Biochemist: The target is a DUF4240 domain-containing protein from Lentzea, possibly just one domain of it, and the binder is a 77-residue minibinder.

Target: MLSALHRGHKPEDLPLLRFLAEQEALCRGNSQGLGEQAALAGFLLAEHRRPEDVWRHFAIKRANFDTGCAYDVEHLLAAGVAATVDHVRASDHPDRDEVLELLDLSLDEDDLEDWFEHRREWFGA

Starting binder: PDYQRVPIYVERVLKRAKKPKYMEKAVARFLLTVKNNFPNNEVAIEGVEEIKEAVKEGKSKEELIEMLRDLMKRLAQ

Where is the site?

Structural biologist: It spans the target's helices and loops from Arg62 to Glu74 and from Glu98 to Trp115, mixing acidic side chains with hydrophobic ones such as Phe65 and Leu105. Every structure and outcome here is computed, and none is measured.

Biochemist: Each design mutates the best binder so far, which we call the template. How does N37I rank against the start?

Structural biologist: Far below it in predicted binding. In the binder's second helix, Asn37 lies against target Phe65 and hydrogen-bonds to its backbone. Isoleucine cannot make that bond, which may contribute, but the variant has no reliable placement to inspect.

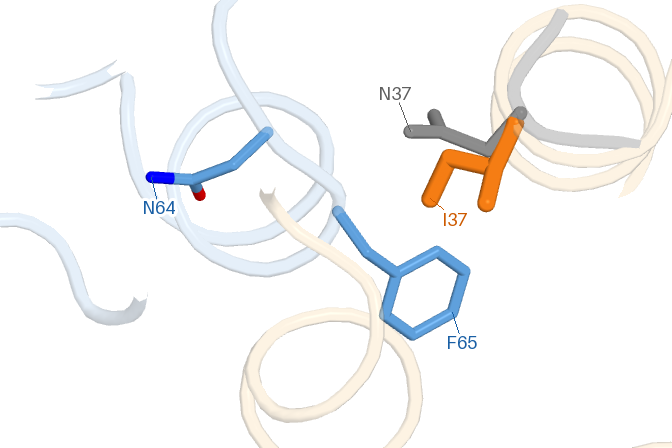
N37I overlaid on the earlier pose near target Asn64 and Phe65, with the old side chain gray, the new one orange and target residues blue. Throughout, dashed lines are the polar contacts of just the one model drawn; the text counts only contacts that most of the models share.

Biochemist: How would you categorise K25F with M72R?

Structural biologist: Strongly affinity-reducing, by prediction. Binder Lys25, in helix two, rests on target Leu105 and bonds to the Ser106 backbone, while binder Met72, in helix four, meets target Phe65. The pair removes a hydrogen-bond donor and puts charge beside an aromatic ring. Either could explain why the docking becomes uncertain.

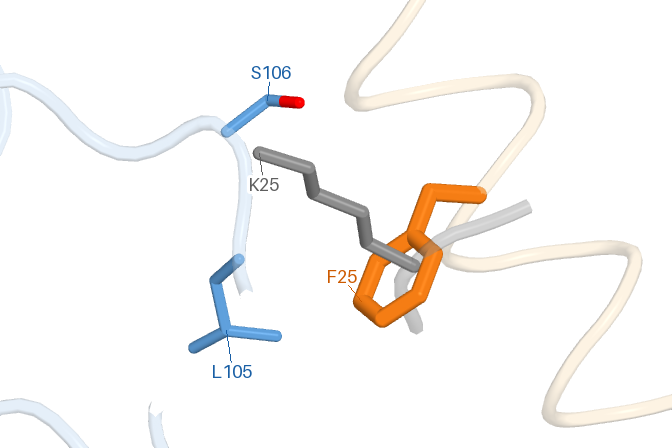
K25F with target Leu105 and Ser106.

Biochemist: How does K35H change engagement?

Structural biologist: It is predicted to weaken it greatly, leaving no dependable pose. Binder Lys35, in helix two, only grazes target Glu101. Losing positive charge near an acid might matter, but so faint a contact hardly explains the drop.

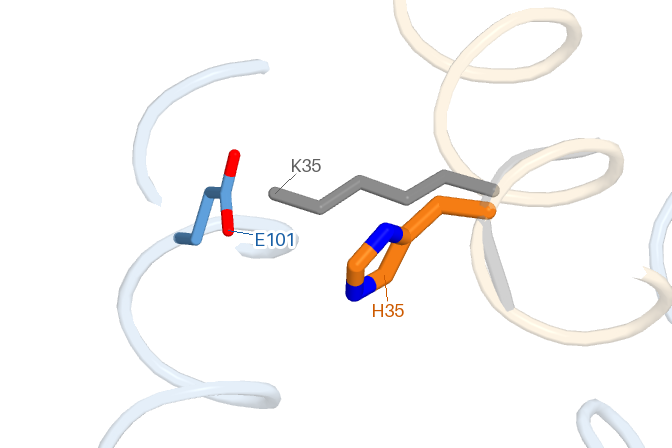
K35H overlaid on the earlier pose beside target Glu101.

Biochemist: Where does A28F with L32E rank?

Structural biologist: Far below the template in the modelling, with its position unresolved. Along helix two, binder Ala28 touches target Leu105, and binder Leu32 covers target Glu101 and Leu102. Phenylalanine may crowd the interface, and glutamate may repel Glu101.

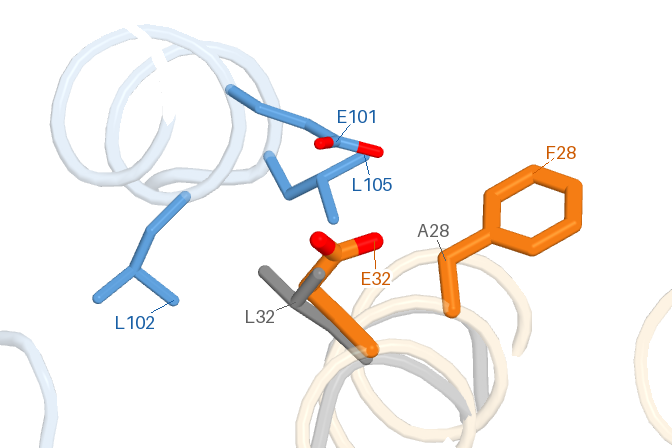
L32E and A28F overlaid on the earlier pose near target Glu101, Leu102 and Leu105.

Biochemist: What category fits L32K with N37M?

Structural biologist: A large predicted loss of affinity, again without a trustworthy pose. Lysine could complement target Glu101 but is a poorer partner for Leu102, and methionine gives up the bond to the target's Phe65 backbone. Their effects cannot be separated.

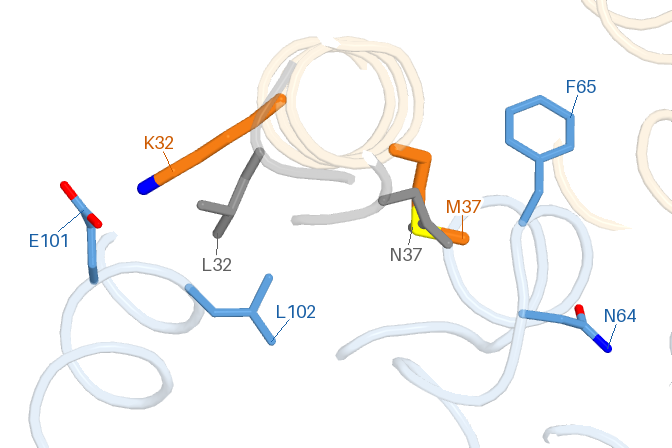
L32K and N37M with target Asn64, Phe65, Glu101 and Leu102.

Biochemist: What do N37F and E49K do to engagement?

Structural biologist: They strengthen it in the prediction, so both enter the template. Binder Phe37 trades the backbone bond for broader contact with target Arg62, Asn64 and Phe65. Binder position 49, in helix three, has no lasting target contact either way. Elsewhere, binder Tyr9 reaches target Ala70, and binder Arg12 loses its salt bridge to target Asp72. The flat ring may fit where isoleucine does not, though extra positive charge could also help against this acidic target.

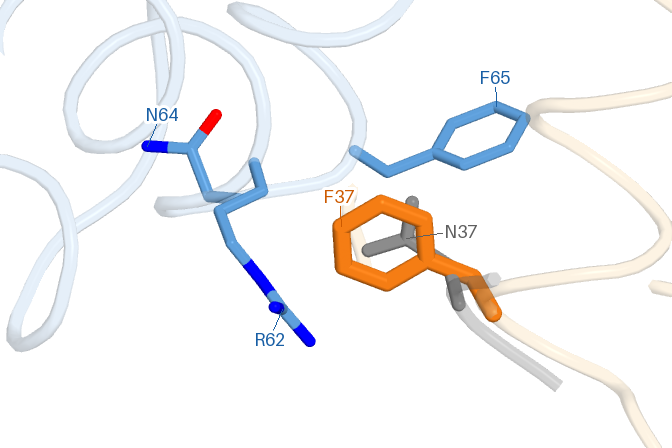
N37F with target Arg62, Asn64 and Phe65.

Biochemist: How does K25H with F37L compare?

Structural biologist: It is predicted far below the new template and cannot be placed reliably. Histidine may not reach the target's Ser106 backbone, and leucine lacks the ring that spreads over target Arg62, Asn64 and Phe65.

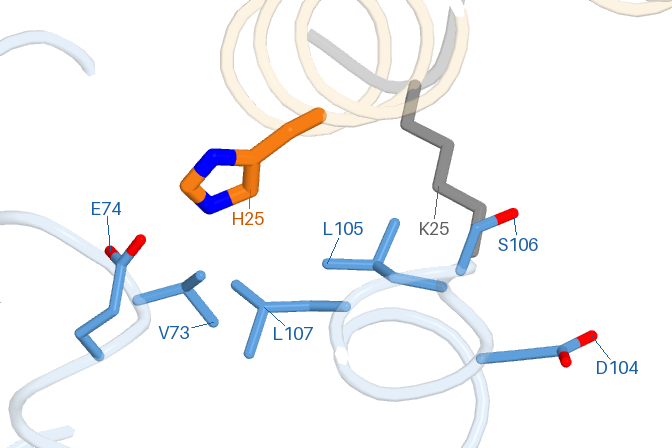
K25H with target Leu105, Ser106 and their neighbours.

Biochemist: How do you classify L32Y?

Structural biologist: As strongly affinity-reducing in the calculation, with no settled pose. This isolates binder position 32. Taken with the glutamate and lysine designs, it suggests that the spot against target Glu101 and Leu102 suits a moderately sized nonpolar side chain.

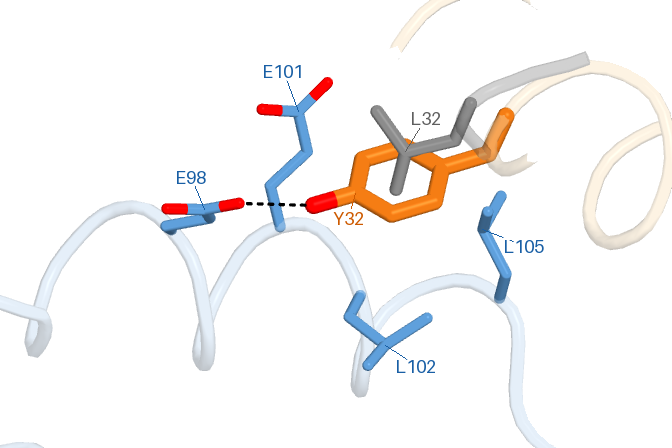
L32Y with target Glu98, Glu101, Leu102 and Leu105.

Biochemist: How do R29Y and N36M affect engagement?

Structural biologist: Modelled engagement weakens. In helix two, binder Tyr29 keeps arginine's contacts with target Val73, Leu102 and Leu105 and its bond to the Leu105 backbone, adding one to the Ser106 backbone. Binder Met36 swaps a hydrogen bond to target Glu98 for contact with Phe58 and Arg62, and binder Lys25 leaves target Leu105. The lost charge and lost contacts may outweigh the additions.

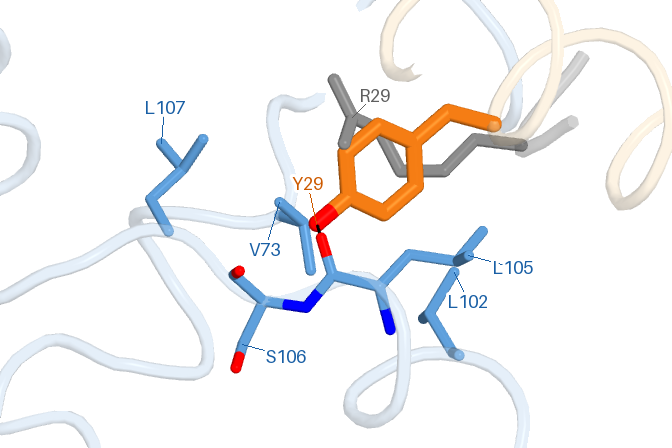
R29Y with target Val73, Leu102, Leu105, Ser106 and Leu107.

Biochemist: Where does Y9H rank?

Structural biologist: Above the template in predicted binding, so it carries forward. In helix one, binder Tyr9 bonds to target Asp66 and touches Asp66, Cys69 and Ala70, whereas histidine keeps only Ala70. Binder Val6 now meets target Cys69, and Arg12 regains target Asp72, although binder Arg5, Leu32 and Lys35 each lose a contact. The smaller ring may let the helix settle better.

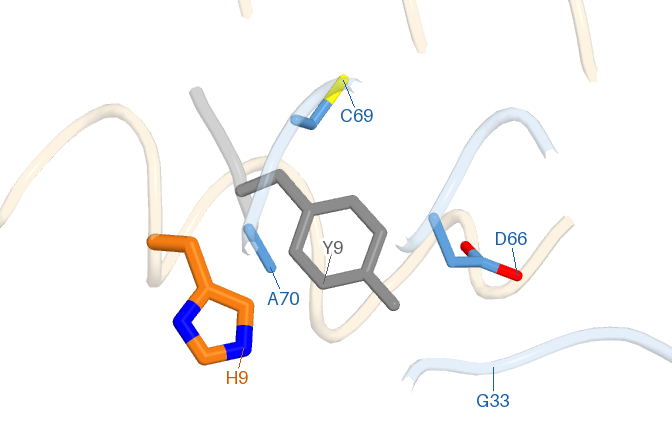
Y9H with target Gly33, Asp66, Cys69 and Ala70.

Biochemist: Which category takes Y22R with T33M?

Structural biologist: About affinity-neutral, as computed, so the template stands. In helix two, binder Arg22 replaces tyrosine's hydrogen bond to target Asp108 with salt bridges to Asp108 and Asp111. Binder Met33 touches target Phe65, Gly68 and Cys69, just as threonine does. Exposed salt bridges often add little, or the mutations may offset each other.

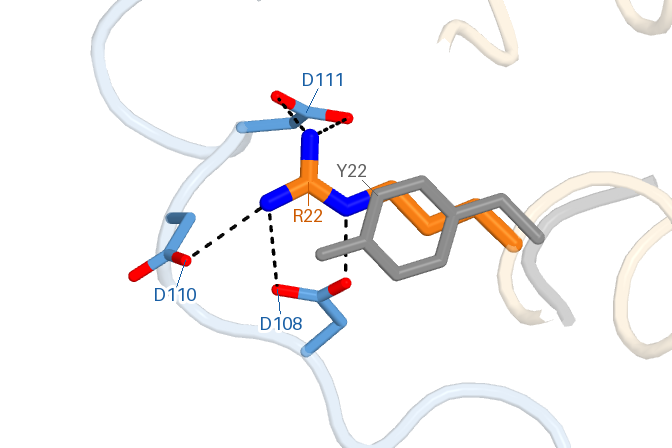
Y22R with target Asp108, Asp110 and Asp111.

Biochemist: What happens to engagement with D2N?

Structural biologist: It is predicted to weaken. In the binder's opening loop, Asp2 makes a backbone hydrogen bond to target Asp66, while asparagine only brushes Gln32 and Asp66. Binder Arg5 and His9 gain bonds to Asp66, and His9 moves from target Ala70 to Cys69, which binder Val6 leaves. These exchanges offer no clear explanation.

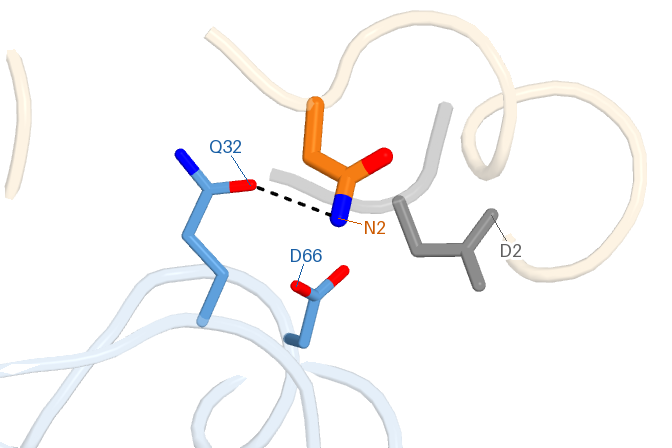
D2N with target Gln32 and Asp66.

Biochemist: How does H9R with R12A rank?

Structural biologist: Far below the template, by prediction. Neither new side chain on helix one holds the target, so binder position 9 loses target Ala70 and position 12 loses its salt bridge to Asp72. Binder Tyr22 also releases target Asp108. Regained contacts at binder Leu32 and Lys35 apparently cannot compensate.

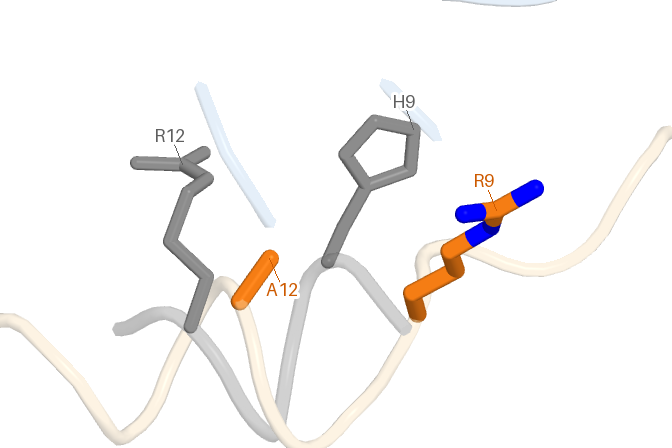
H9R and R12A with the old binder overlaid on the new pose and no target residue near enough to draw.

Biochemist: How would you categorise F37N with M72Q?

Structural biologist: Predicted affinity falls sharply. Binder Asn37 keeps target Phe65 but loses Asn64, binder Gln72 has no stable target contact, and the whole binder shifts. Both mutations make the surroundings of target Phe65 more polar, a plausible cause.

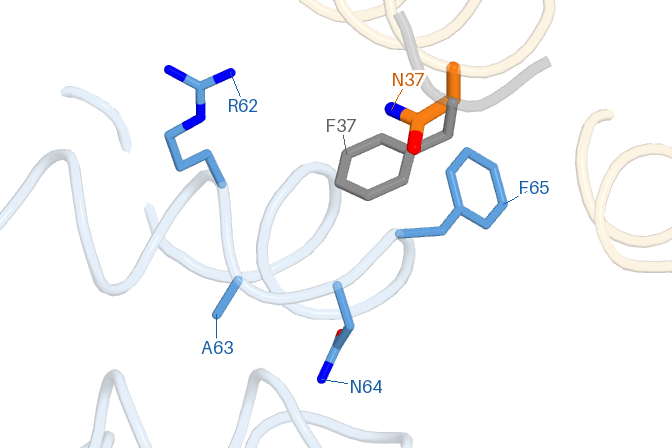
F37N with target Arg62, Ala63, Asn64 and Phe65.

Biochemist: How does Y22H alter engagement?

Structural biologist: It weakens it in the model. Binder Tyr22 leans on target Asp108 and hydrogen-bonds to it, but histidine merely skims Asp111. Since the design with arginine holds level, reaching these acids may matter more than having a ring.

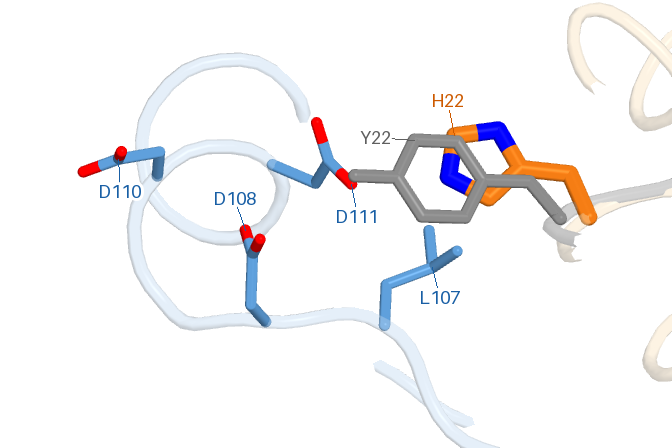
Y22H with target Leu107, Asp108, Asp110 and Asp111.

Biochemist: Where do R16K and A28I rank together?

Structural biologist: Below the template in predicted binding. In helix one, binder Lys16 forms salt bridges to target Asp72 and Glu74, which arginine only grazes in this template. Binder Ile28 still touches target Leu105, and contacts shift around binder Arg5, Val6 and His9. Bulk at position 28 could be the cost, as with phenylalanine, but neither design isolates it.

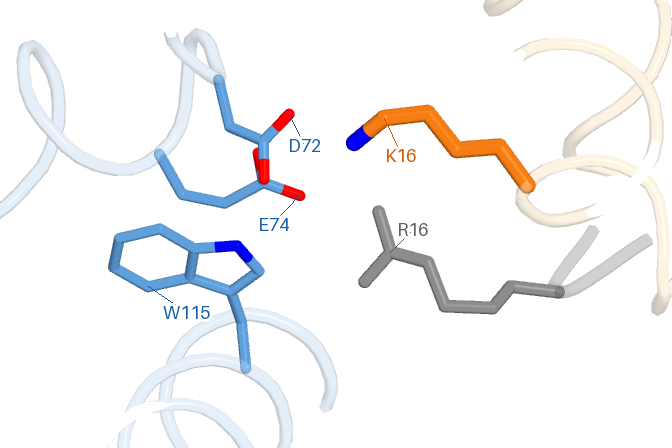
R16K with target Asp72, Glu74 and Trp115.

Biochemist: What is the category for D2N with A28G?

Structural biologist: Affinity-enhancing, by prediction, and both join the template. Binder Asn2 again gives up the backbone bond to target Asp66, while binder Arg5 gains a salt bridge there. Binder His9 moves from target Ala70 to Phe65, Val6 loses contacts, and Gly28 scarcely meets target Leu105. Because D2N alone fares worse, A28G makes the difference here, perhaps by giving helix two room to settle.

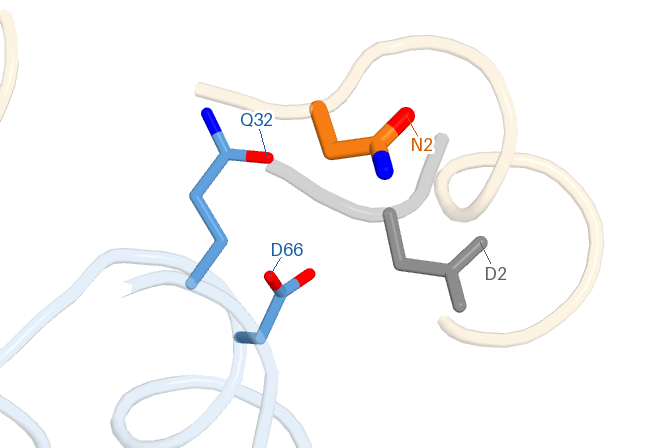
D2N with target Gln32 and Asp66.

Biochemist: What does the reversal, N2D, do to engagement?

Structural biologist: Computed engagement weakens. Binder Asp2 has only a faint contact with target Gln32 and does not recover the bond to Asp66. Charge repulsion is possible, but aspartate is preferred alongside binder Ala28, so the preference depends on context.

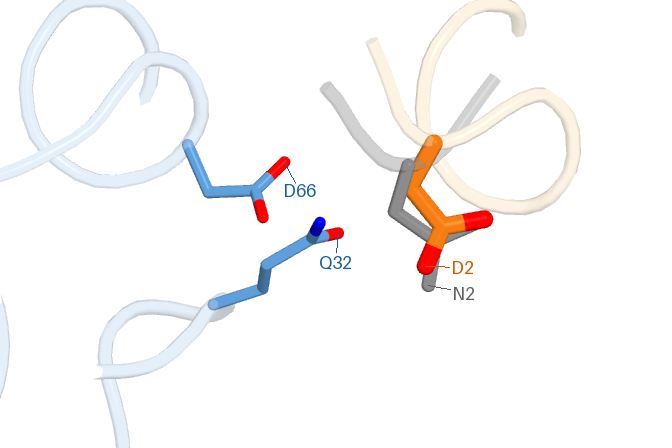
N2D with target Gln32 and Asp66.

Biochemist: How does H9Y with Y22H rank?

Structural biologist: It is predicted below the template. Binder His9 now lies against target Phe65, Asp66 and Cys69 and bonds to Asp66, whereas tyrosine touches only Ala70. Binder His22 keeps target Leu107 and a bond to Asp111, but loses tyrosine's snug fit against Asp111. Binder Arg5 and Arg12 also lose contacts. This agrees with the separate comparisons at both positions.

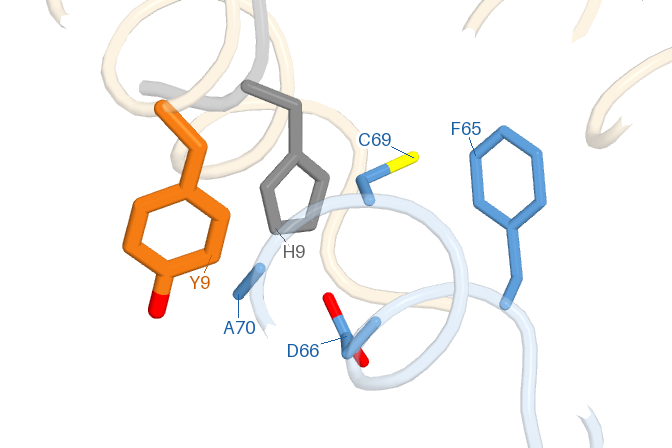
H9Y with target Phe65, Asp66, Cys69 and Ala70.

Biochemist: Which design is best overall?

Structural biologist: The one carrying D2N, Y9H, A28G, N37F and E49K. It is predicted to bind far better than the start, with a confidently modelled interface.

Final binder: PNYQRVPIHVERVLKRAKKPKYMEKAVGRFLLTVKNFFPNNEVAIEGVKEIKEAVKEGKSKEELIEMLRDLMKRLAQ

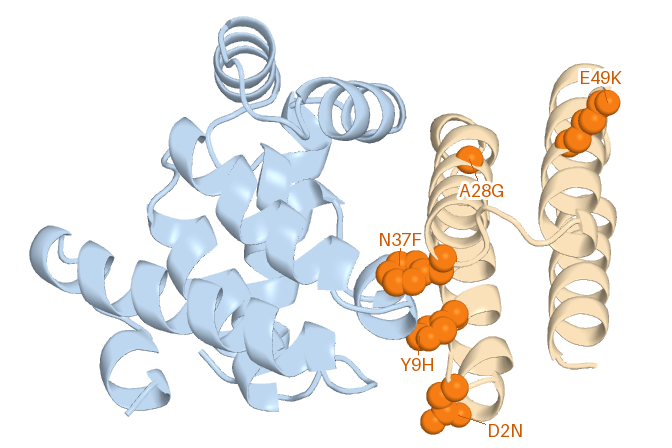
The whole final complex, with the target pale blue, the binder pale orange and side chains that differ from the start as orange spheres.

Biochemist: So what does this target want from a binder?

Structural biologist: The predictions favor a largely nonpolar enclosure around target Phe65, supplied by binder Pro1, Thr33, Val34, Phe37, Phe38 and Met72, with histidine rather than tyrosine at position 9. The target's Leu102 and Leu105 patch is covered by binder Leu32 and the long side chains of Lys25 and Arg29, which also bond to the target backbone. Position 28 does best as glycine, paired with Asn2.

Around those patches, the favored design meets the target's acids with positive charges or hydrogen-bond donors. Binder Arg5 pairs with target Asp66, Arg12 and Arg16 with Asp72, Lys21 with Asp108, Tyr22 with Asp111, Lys35 with Glu101, and Asn36 with Glu98.

The clearest things to avoid in the binder are tyrosine at 32, histidine at 22 or 35, and isoleucine at 37. Paired mutations also argue, less directly, against bulk at 28, charge at 32, polar residues at 72, and replacing Lys25 or Arg12. Extra salt bridges alone are no guarantee of better predicted binding.